Mutations in a minibinder against a MADS-box protein

The target is a MADS-box domain-containing protein from Magnoliopsida.

Target sequence: MGRGRIEIKRIENTTSRQVTFCKRRNGLLKKAYELSVLCDAEVALIVFSSRGRLYEYSNNSSTRLRSCR

Starting binder sequence: GPSIVPELDSDGRLKIILSDPDRDVAILVVRKDGIYHIEILAGDRPAVRFTIDANKPDGPRRAVYDVDRNRLRLFQ

A model of the two together, with the target as the first chain:
Amino acid sequence: MGRGRIEIKRIENTTSRQVTFCKRRNGLLKKAYELSVLCDAEVALIVFSSRGRLYEYSNNSSTRLRSCR
Amino acid sequence: GPSIVPELDSDGRLKIILSDPDRDVAILVVRKDGIYHIEILAGDRPAVRFTIDANKPDGPRRAVYDVDRNRLRLFQ
């Protein structure tokens, strides 16, 4: 995982981790939208926060998404 | 530890069983022509991508992603 060539080190900045995950999650959401529109694909997205919140999206009911929380 | 378990049911539909992860998780499932393309983001780890093809009875029908170990296992 990314340690800079500068020094290494482990970044313990929680805010930095949250920003990275949000960017990657938004990339998944964009991909889901594009595939839903351009490829007529069935899409489901599940997002979980570290605090246990569940967020679900689907453009079709063909995929059964269940949390066993 | 926390796990994410996508599995085909007897009707060929994908269900995902998820235990409480201790980190942020995003799961994208895209189904086209009976093939499920699954991408999992957990925390700051590299994305895990795999497929489950409901049209192939000799292929994987269940996957177990161990969140803490960052390890994916595929099962028939």

All structures and changes in binding described here come from computation, and none has been measured.

The first trial makes two mutations, R13E and R23T, and is predicted to be neutral against the starting design, which serves as the reference until a variant outranks it. Arg13, in the binder's second strand, rests against target Ser62 and Arg64, whereas glutamate only grazes Arg64 and forms no salt bridge with it. Binder loop position 23 skims the target near Phe48 and Ser50 as either arginine or threonine. Neither arginine appears essential, and the reference stands.

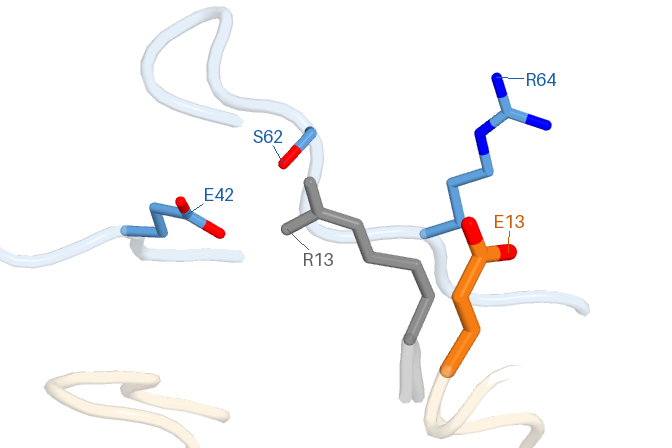
R13E beside target Glu42, Ser62 and Arg64, with the old side chain in gray, the new one in orange and target residues in blue. Only one of the repeated predictions is pictured each time, with dashes for its possible hydrogen bonds; only those that persist from model to model count as bonds in the text.

Trial 2, L41I, leaves computed binding about the same. From the binder's fourth strand, Leu41 lies against Arg24 and Leu28 of the target helix. Isoleucine keeps both partners and also reaches target Phe21. The site seems to accept either shape of a medium-sized aliphatic side chain, and leucine is retained.

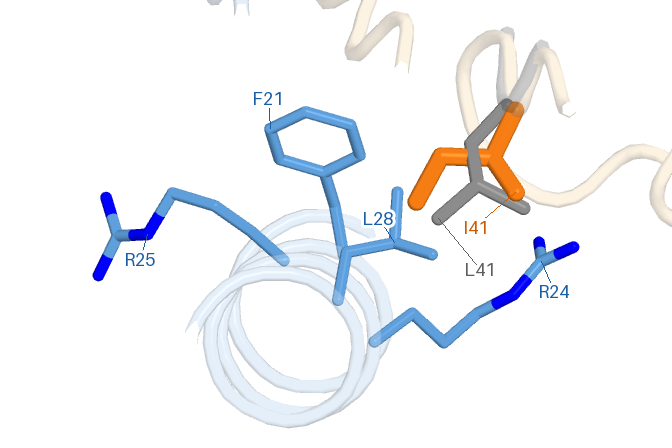
L41I with target Phe21, Arg24, Arg25 and Leu28.

In trial 3, R23A is predicted to be neutral and is set aside. Alanine brushes target Phe48, Ser49 and Ser50 as lightly as arginine does, which suggests that the long, charged side chain contributes little from this binder loop.

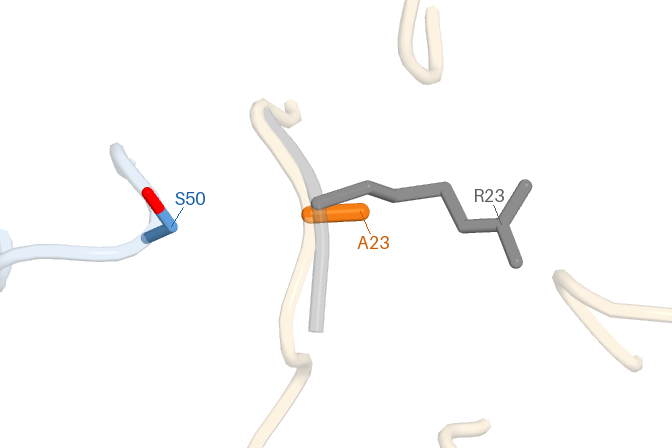
R23A near target Ser50.

Trial 4 introduces L28P, and computed binding goes down sharply. Binder Leu28 sits in the third strand and nestles among target Leu28, Lys31, Ala32 and Leu45, while its neighbors on either side form backbone hydrogen bonds to a target strand. The proline variant cannot be placed reliably on the target, so the cause must be inferred. Proline lacks an amide hydrogen and restricts the backbone, and it probably distorts the pairing strand while also removing leucine's nonpolar bulk. The mutation is dropped.

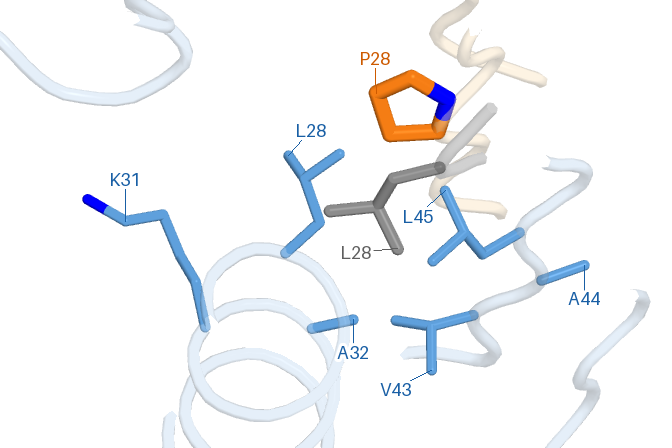
L28P among target Leu28, Lys31, Ala32, Val43, Ala44 and Leu45.

E39V, in trial 5, is predicted to have little effect on binding. Glu39 of the binder's fourth strand touches target Leu28 and forms a salt bridge with target Lys31, while valine makes no lasting contact. A close approach between the positive charges of binder Arg49 and target Lys31 also disappears, so a lost attraction may be offset by a lost repulsion. The reference keeps Glu39.

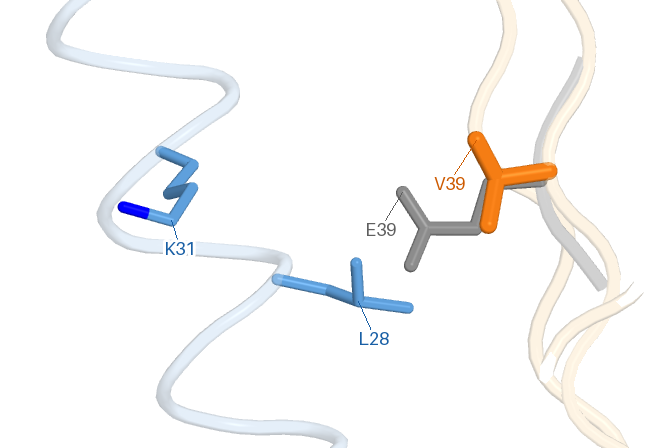
E39V opposite target Leu28 and Lys31.

Trial 6, I27D, is predicted to be strongly deleterious. Ile27, in the binder's third strand, engages target Ile46 through both backbone hydrogen bonding and side-chain packing. With aspartate, no dependable bound arrangement emerges. A likely reason is the cost of stripping water from a carboxylate next to a hydrocarbon side chain, compounded by aspartate's low tendency to form strands. Isoleucine stays.

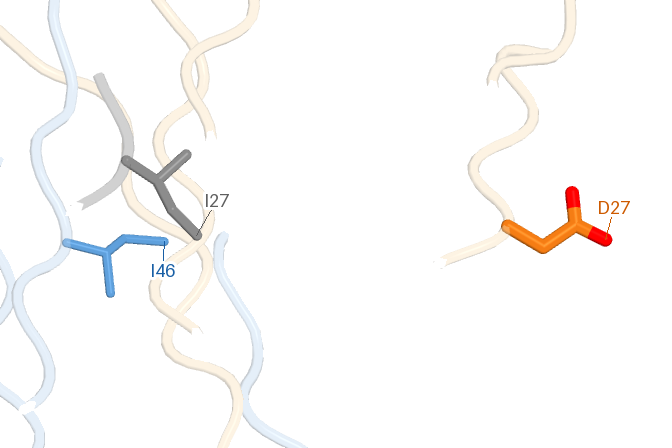
I27D beside target Ile46, with the variant laid onto the reference's pose.

With D22N in trial 7, computed binding goes up, and this variant becomes the reference. Asp22, in a binder loop, only just reaches target Ser50, and asparagine has no consistent partner. Elsewhere, binder Val29 comes to rest on target Leu65, and binder Asp44 forms a salt bridge with target Arg17. Removing a charge may let the loop settle differently, but the local contacts do not explain the gain.

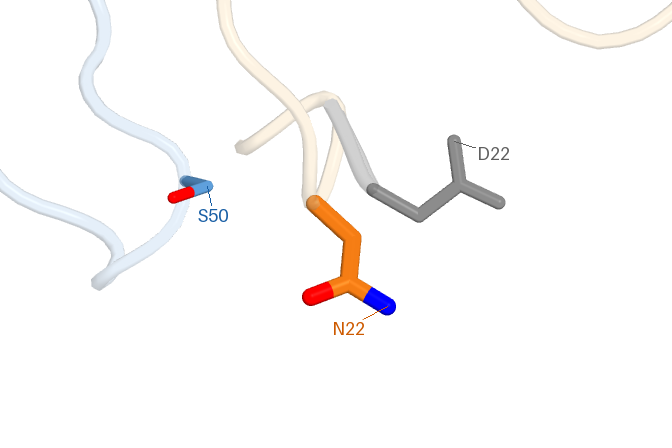
D22N near target Ser50.

Trial 8 adds L18I to the new reference and is predicted to be neutral, so it is not kept. Both side chains reach from the binder's second strand to target Phe48, and the isoleucine variant adds backbone pairing with target Cys68. The salt bridge from binder Asp44 to target Arg17 vanishes at no evident cost, which argues against it as the main source of the preceding gain.

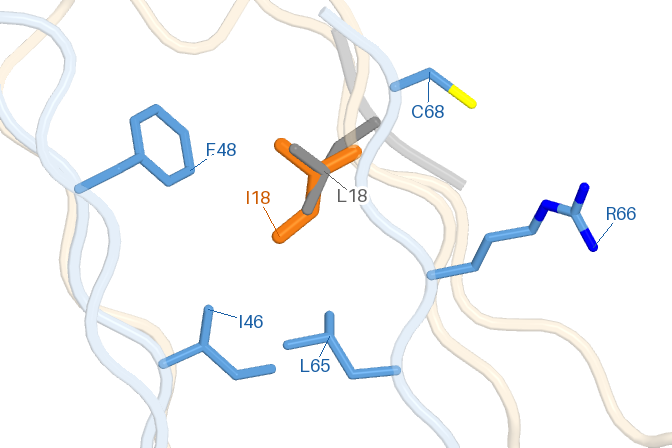
L18I with target Ile46, Phe48, Leu65, Arg66 and Cys68.

Trial 9 combines D20N with L41A and is predicted to weaken binding. At binder loop position 20, contact with target Phe48 becomes marginal. At position 41, alanine still meets target Arg24 but falls short of target Leu28. Leaving that nonpolar part of the helix less covered is a plausible cause, although the effects of the two mutations cannot be separated. Neither is carried forward.

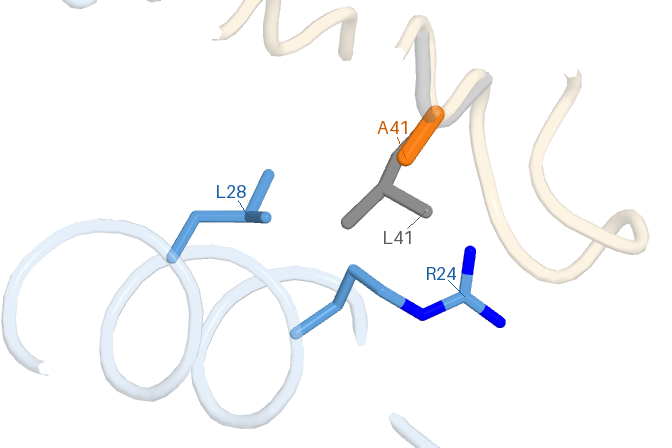
L41A with target Arg24 and Leu28, the old binder laid onto the new pose.

In trial 10, L18Y leaves computed binding essentially level. Tyrosine preserves the contact with target Phe48, touches target Ser67 and hydrogen bonds to target Arg53. The binder shifts, however, and its Val29 and Asp44 lose their contacts with target Leu65 and Arg17. The site appears to have room for an aromatic ring without rewarding it, and the reference is unchanged.

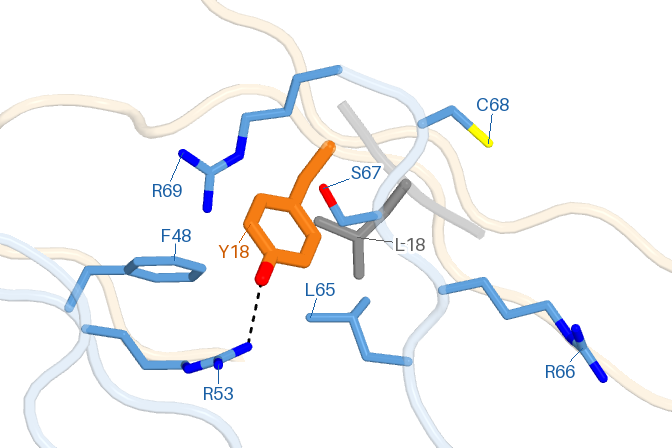
L18Y amid target Phe48, Arg53 and the stretch from Leu65 to Arg69.

D20Q, the mutation of trial 11, is predicted to be neutral and is not adopted. Glutamine leans on target Phe48 as aspartate does, so this contact does not seem to require a negative charge on the binder.

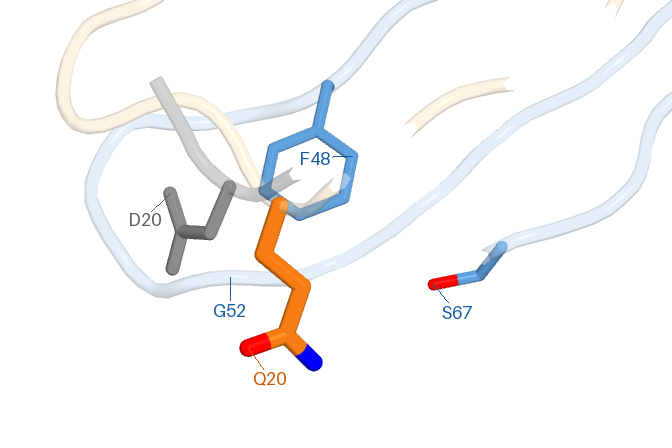
D20Q with target Phe48, Gly52 and Ser67.

Trial 12, R23G, is predicted to diminish binding. The faint contacts with target Phe48, Ser49 and Ser50 persist, but the binder sits differently on the target. Since alanine and threonine are tolerated here in the starting design, loss of the arginine side chain is an unlikely explanation. Glycine's backbone freedom may instead loosen the loop leading into the third strand. Arg23 remains.

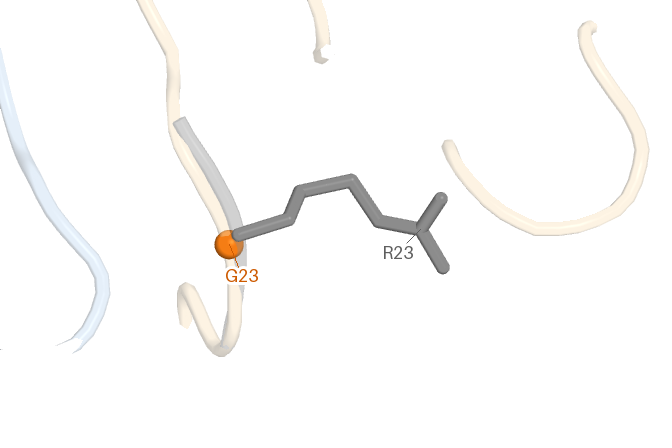
R23G, with the old binder laid onto the new pose and no target residue close enough to draw.

Trial 13 pairs V30I with E39F, and computed binding goes down. Val30, in the binder's third strand, touches target Leu35 and Val43, whereas isoleucine retains only Leu35. Phenylalanine at position 39 gives up the salt bridge to target Lys31 and the contact with target Leu28 without finding a stable replacement. Binder Leu28 also parts from target Lys31. Because E39V removes the same salt bridge without penalty, poorly accommodated bulk at one or both positions seems the likelier cause. Both mutations are discarded.

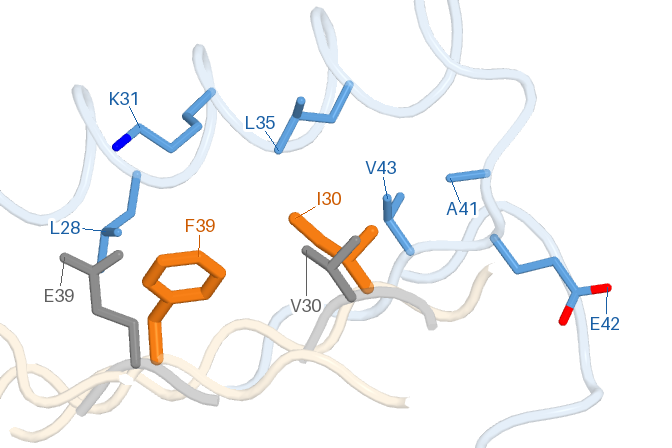
V30I and E39F with target Leu28, Lys31, Leu35, Ala41, Glu42 and Val43.

R13K and A26Y together, in trial 14, are predicted to be deleterious. Binder position 13 matters little to the contacts here, going from no stable partner to a glancing touch on target Ser62. Ala26, in the third strand, meets only target Phe21, while tyrosine spreads across target Phe21, Arg24, Arg25, Leu28 and Val47. At the same time, binder Leu28 loses its hold on target Leu28 and Leu45. The ring may act as a wedge, gaining contacts at the expense of nearby packing, though the pair does not isolate its effect. The reference stands.

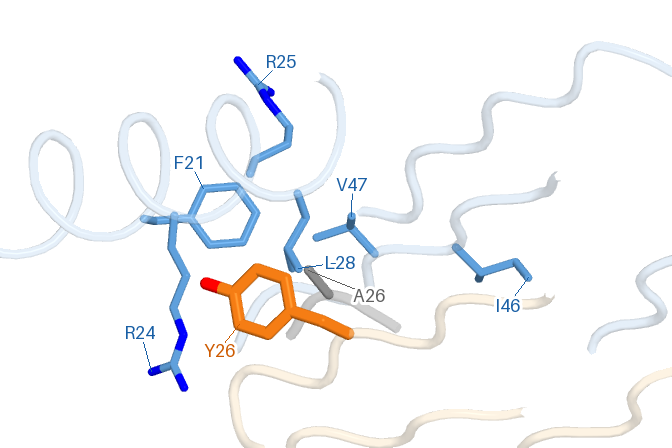
A26Y among target Phe21, Arg24, Arg25, Leu28, Ile46 and Val47.

Trial 15 makes A26R and L41W, which are predicted to weaken binding severely. The new arginine reaches target Leu28 and Val47 but brings its positive charge close to target Arg24. Tryptophan keeps leucine's contact with target Leu28 and loses the one with Arg24. The binder moves, separating its Asp24 from target Phe21 and its Leu28 from target Leu28 and Leu45. Crowding against the helix and charge repulsion probably both contribute, and neither mutation is kept.

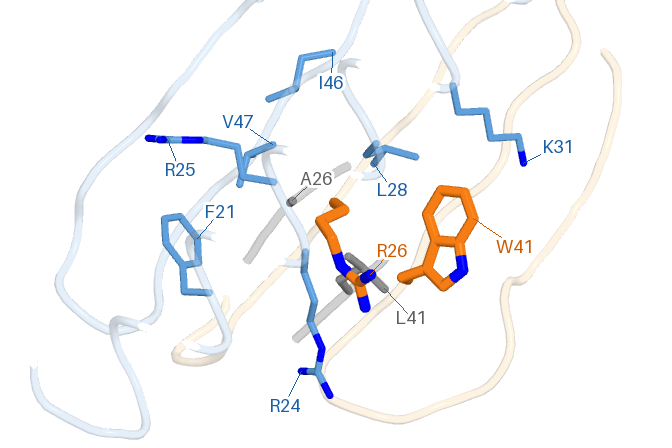
A26R and L41W with target Phe21, Arg24, Arg25, Leu28, Lys31, Ile46 and Val47.

In trial 16, K15N and P21L are predicted to boost binding, and both join D22N in the reference. Lys15, in the binder's second strand, has no regular partner, while asparagine lightly touches target Arg64 and Arg66. Next door, binder Leu14 gains backbone hydrogen bonds with target Ser62 and Arg64 and contacts Thr63, although binder Val29 leaves target Leu65. In the loop, Leu21 lies on target Phe48 as proline does. The gain could reflect the new backbone pairing, a better fit of leucine against the aromatic ring, or both.

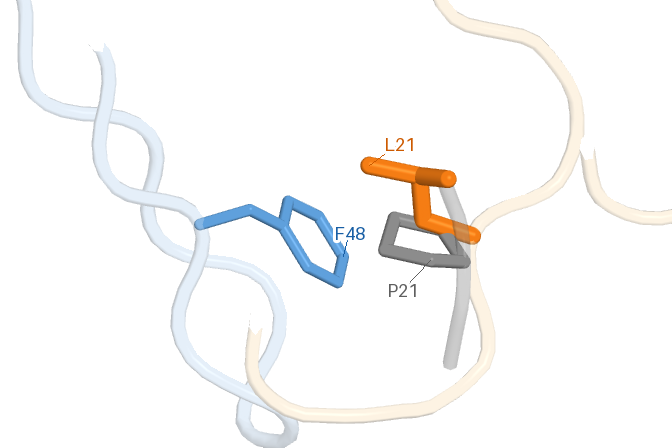
P21L against target Phe48, with the old binder laid onto the new pose.

Trial 17, P6F, is predicted to be beneficial and is carried into the reference. Neither proline nor phenylalanine keeps contact with the target from this position in the binder's first strand. In the second strand, Ile16 gains packing against target Leu65 while Leu14 loses it against target Thr63. Replacing a proline may make the binder's sheet more regular, but the contacts offer no direct explanation.

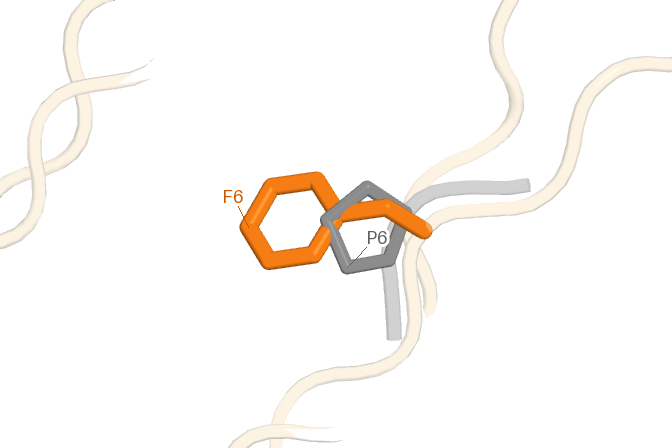
P6F, with no target residue near enough to be shown.

With N70V in trial 18, computed binding holds steady. This position in the binder's seventh strand has no persistent target contact with either side chain, which fits the lack of effect. Asparagine is retained.

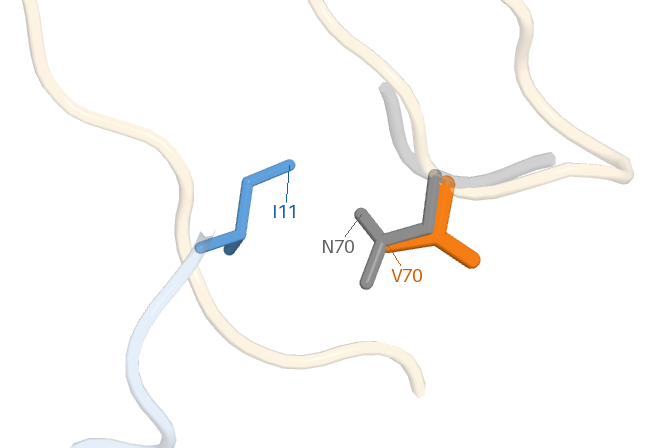
N70V with target Ile11.

Trial 19 joins D20Y to D24R and is predicted to be neutral. Binder Asp20 scarcely reaches target Arg69, whereas tyrosine lies against it and pairs with its backbone. Arginine at binder position 24 keeps the contact with target Phe21 but exchanges aspartate's hydrogen bonds to target Ser50 for packing against Ser49 and Ser50. Gains and losses may cancel, or both loop positions may simply be permissive. The reference is unchanged.

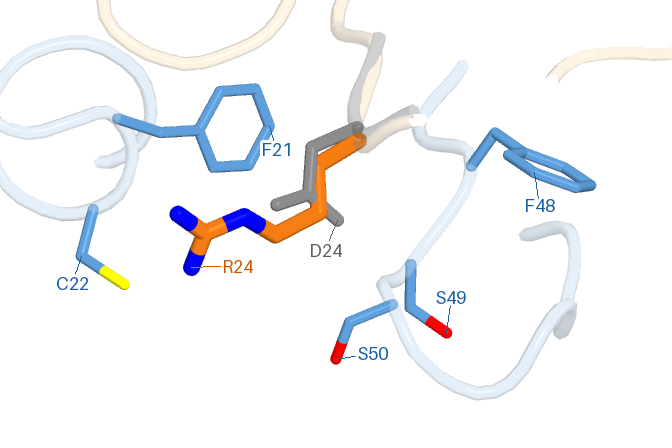
D24R with target Phe21, Cys22, Phe48, Ser49 and Ser50.

The highest-ranked design of the series is that of trial 17. It carries P6F, K15N, P21L and D22N, which together are predicted to strengthen binding greatly relative to the start.

Final binder sequence: GPSIVFELDSDGRLNIILSDLNRDVAILVVRKDGIYHIEILAGDRPAVRFTIDANKPDGPRRAVYDVDRNRLRLFQ

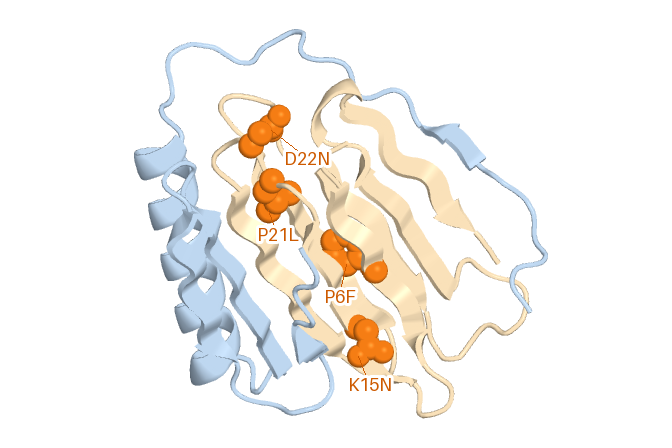
The whole final complex, with the target in pale blue, the binder in pale orange and the side chains that differ from the start as orange spheres.

Against this target, the predictions favor a binder that pairs with exposed backbone and covers the adjacent nonpolar surface. Binder Val25, Ile27, Val29 and Arg31 hydrogen bond along the target strand at Phe48, Ile46, Ala44 and Glu42, with Arg31 adding a salt bridge to Glu42. Binder Leu14 and Ile16 pair with a second stretch, from target Ser62 to Arg66. Hydrophobic residues compatible with a strand are favored at binder positions 27 and 28. Facing the target helix, the preferred combination is a small residue at 26, valine at 30 and leucine or isoleucine at 41, although the evidence against alternatives there comes from paired mutations.

The predictions also favor asparagine at binder position 22, phenylalanine at 6, and asparagine at 15 together with leucine at 21, where it covers target Phe48. Binder positions 13, 18, 20 and 70 tolerate some variety. The changes to avoid are proline at 28, a negative charge at 27, glycine at 23, and bulky side chains crowded against the helix, especially a positive one near target Arg24. Additional contacts alone do not reliably raise computed binding, and the favored designs all preserve the central strand pairing and the packing of binder Leu28 against the target helix.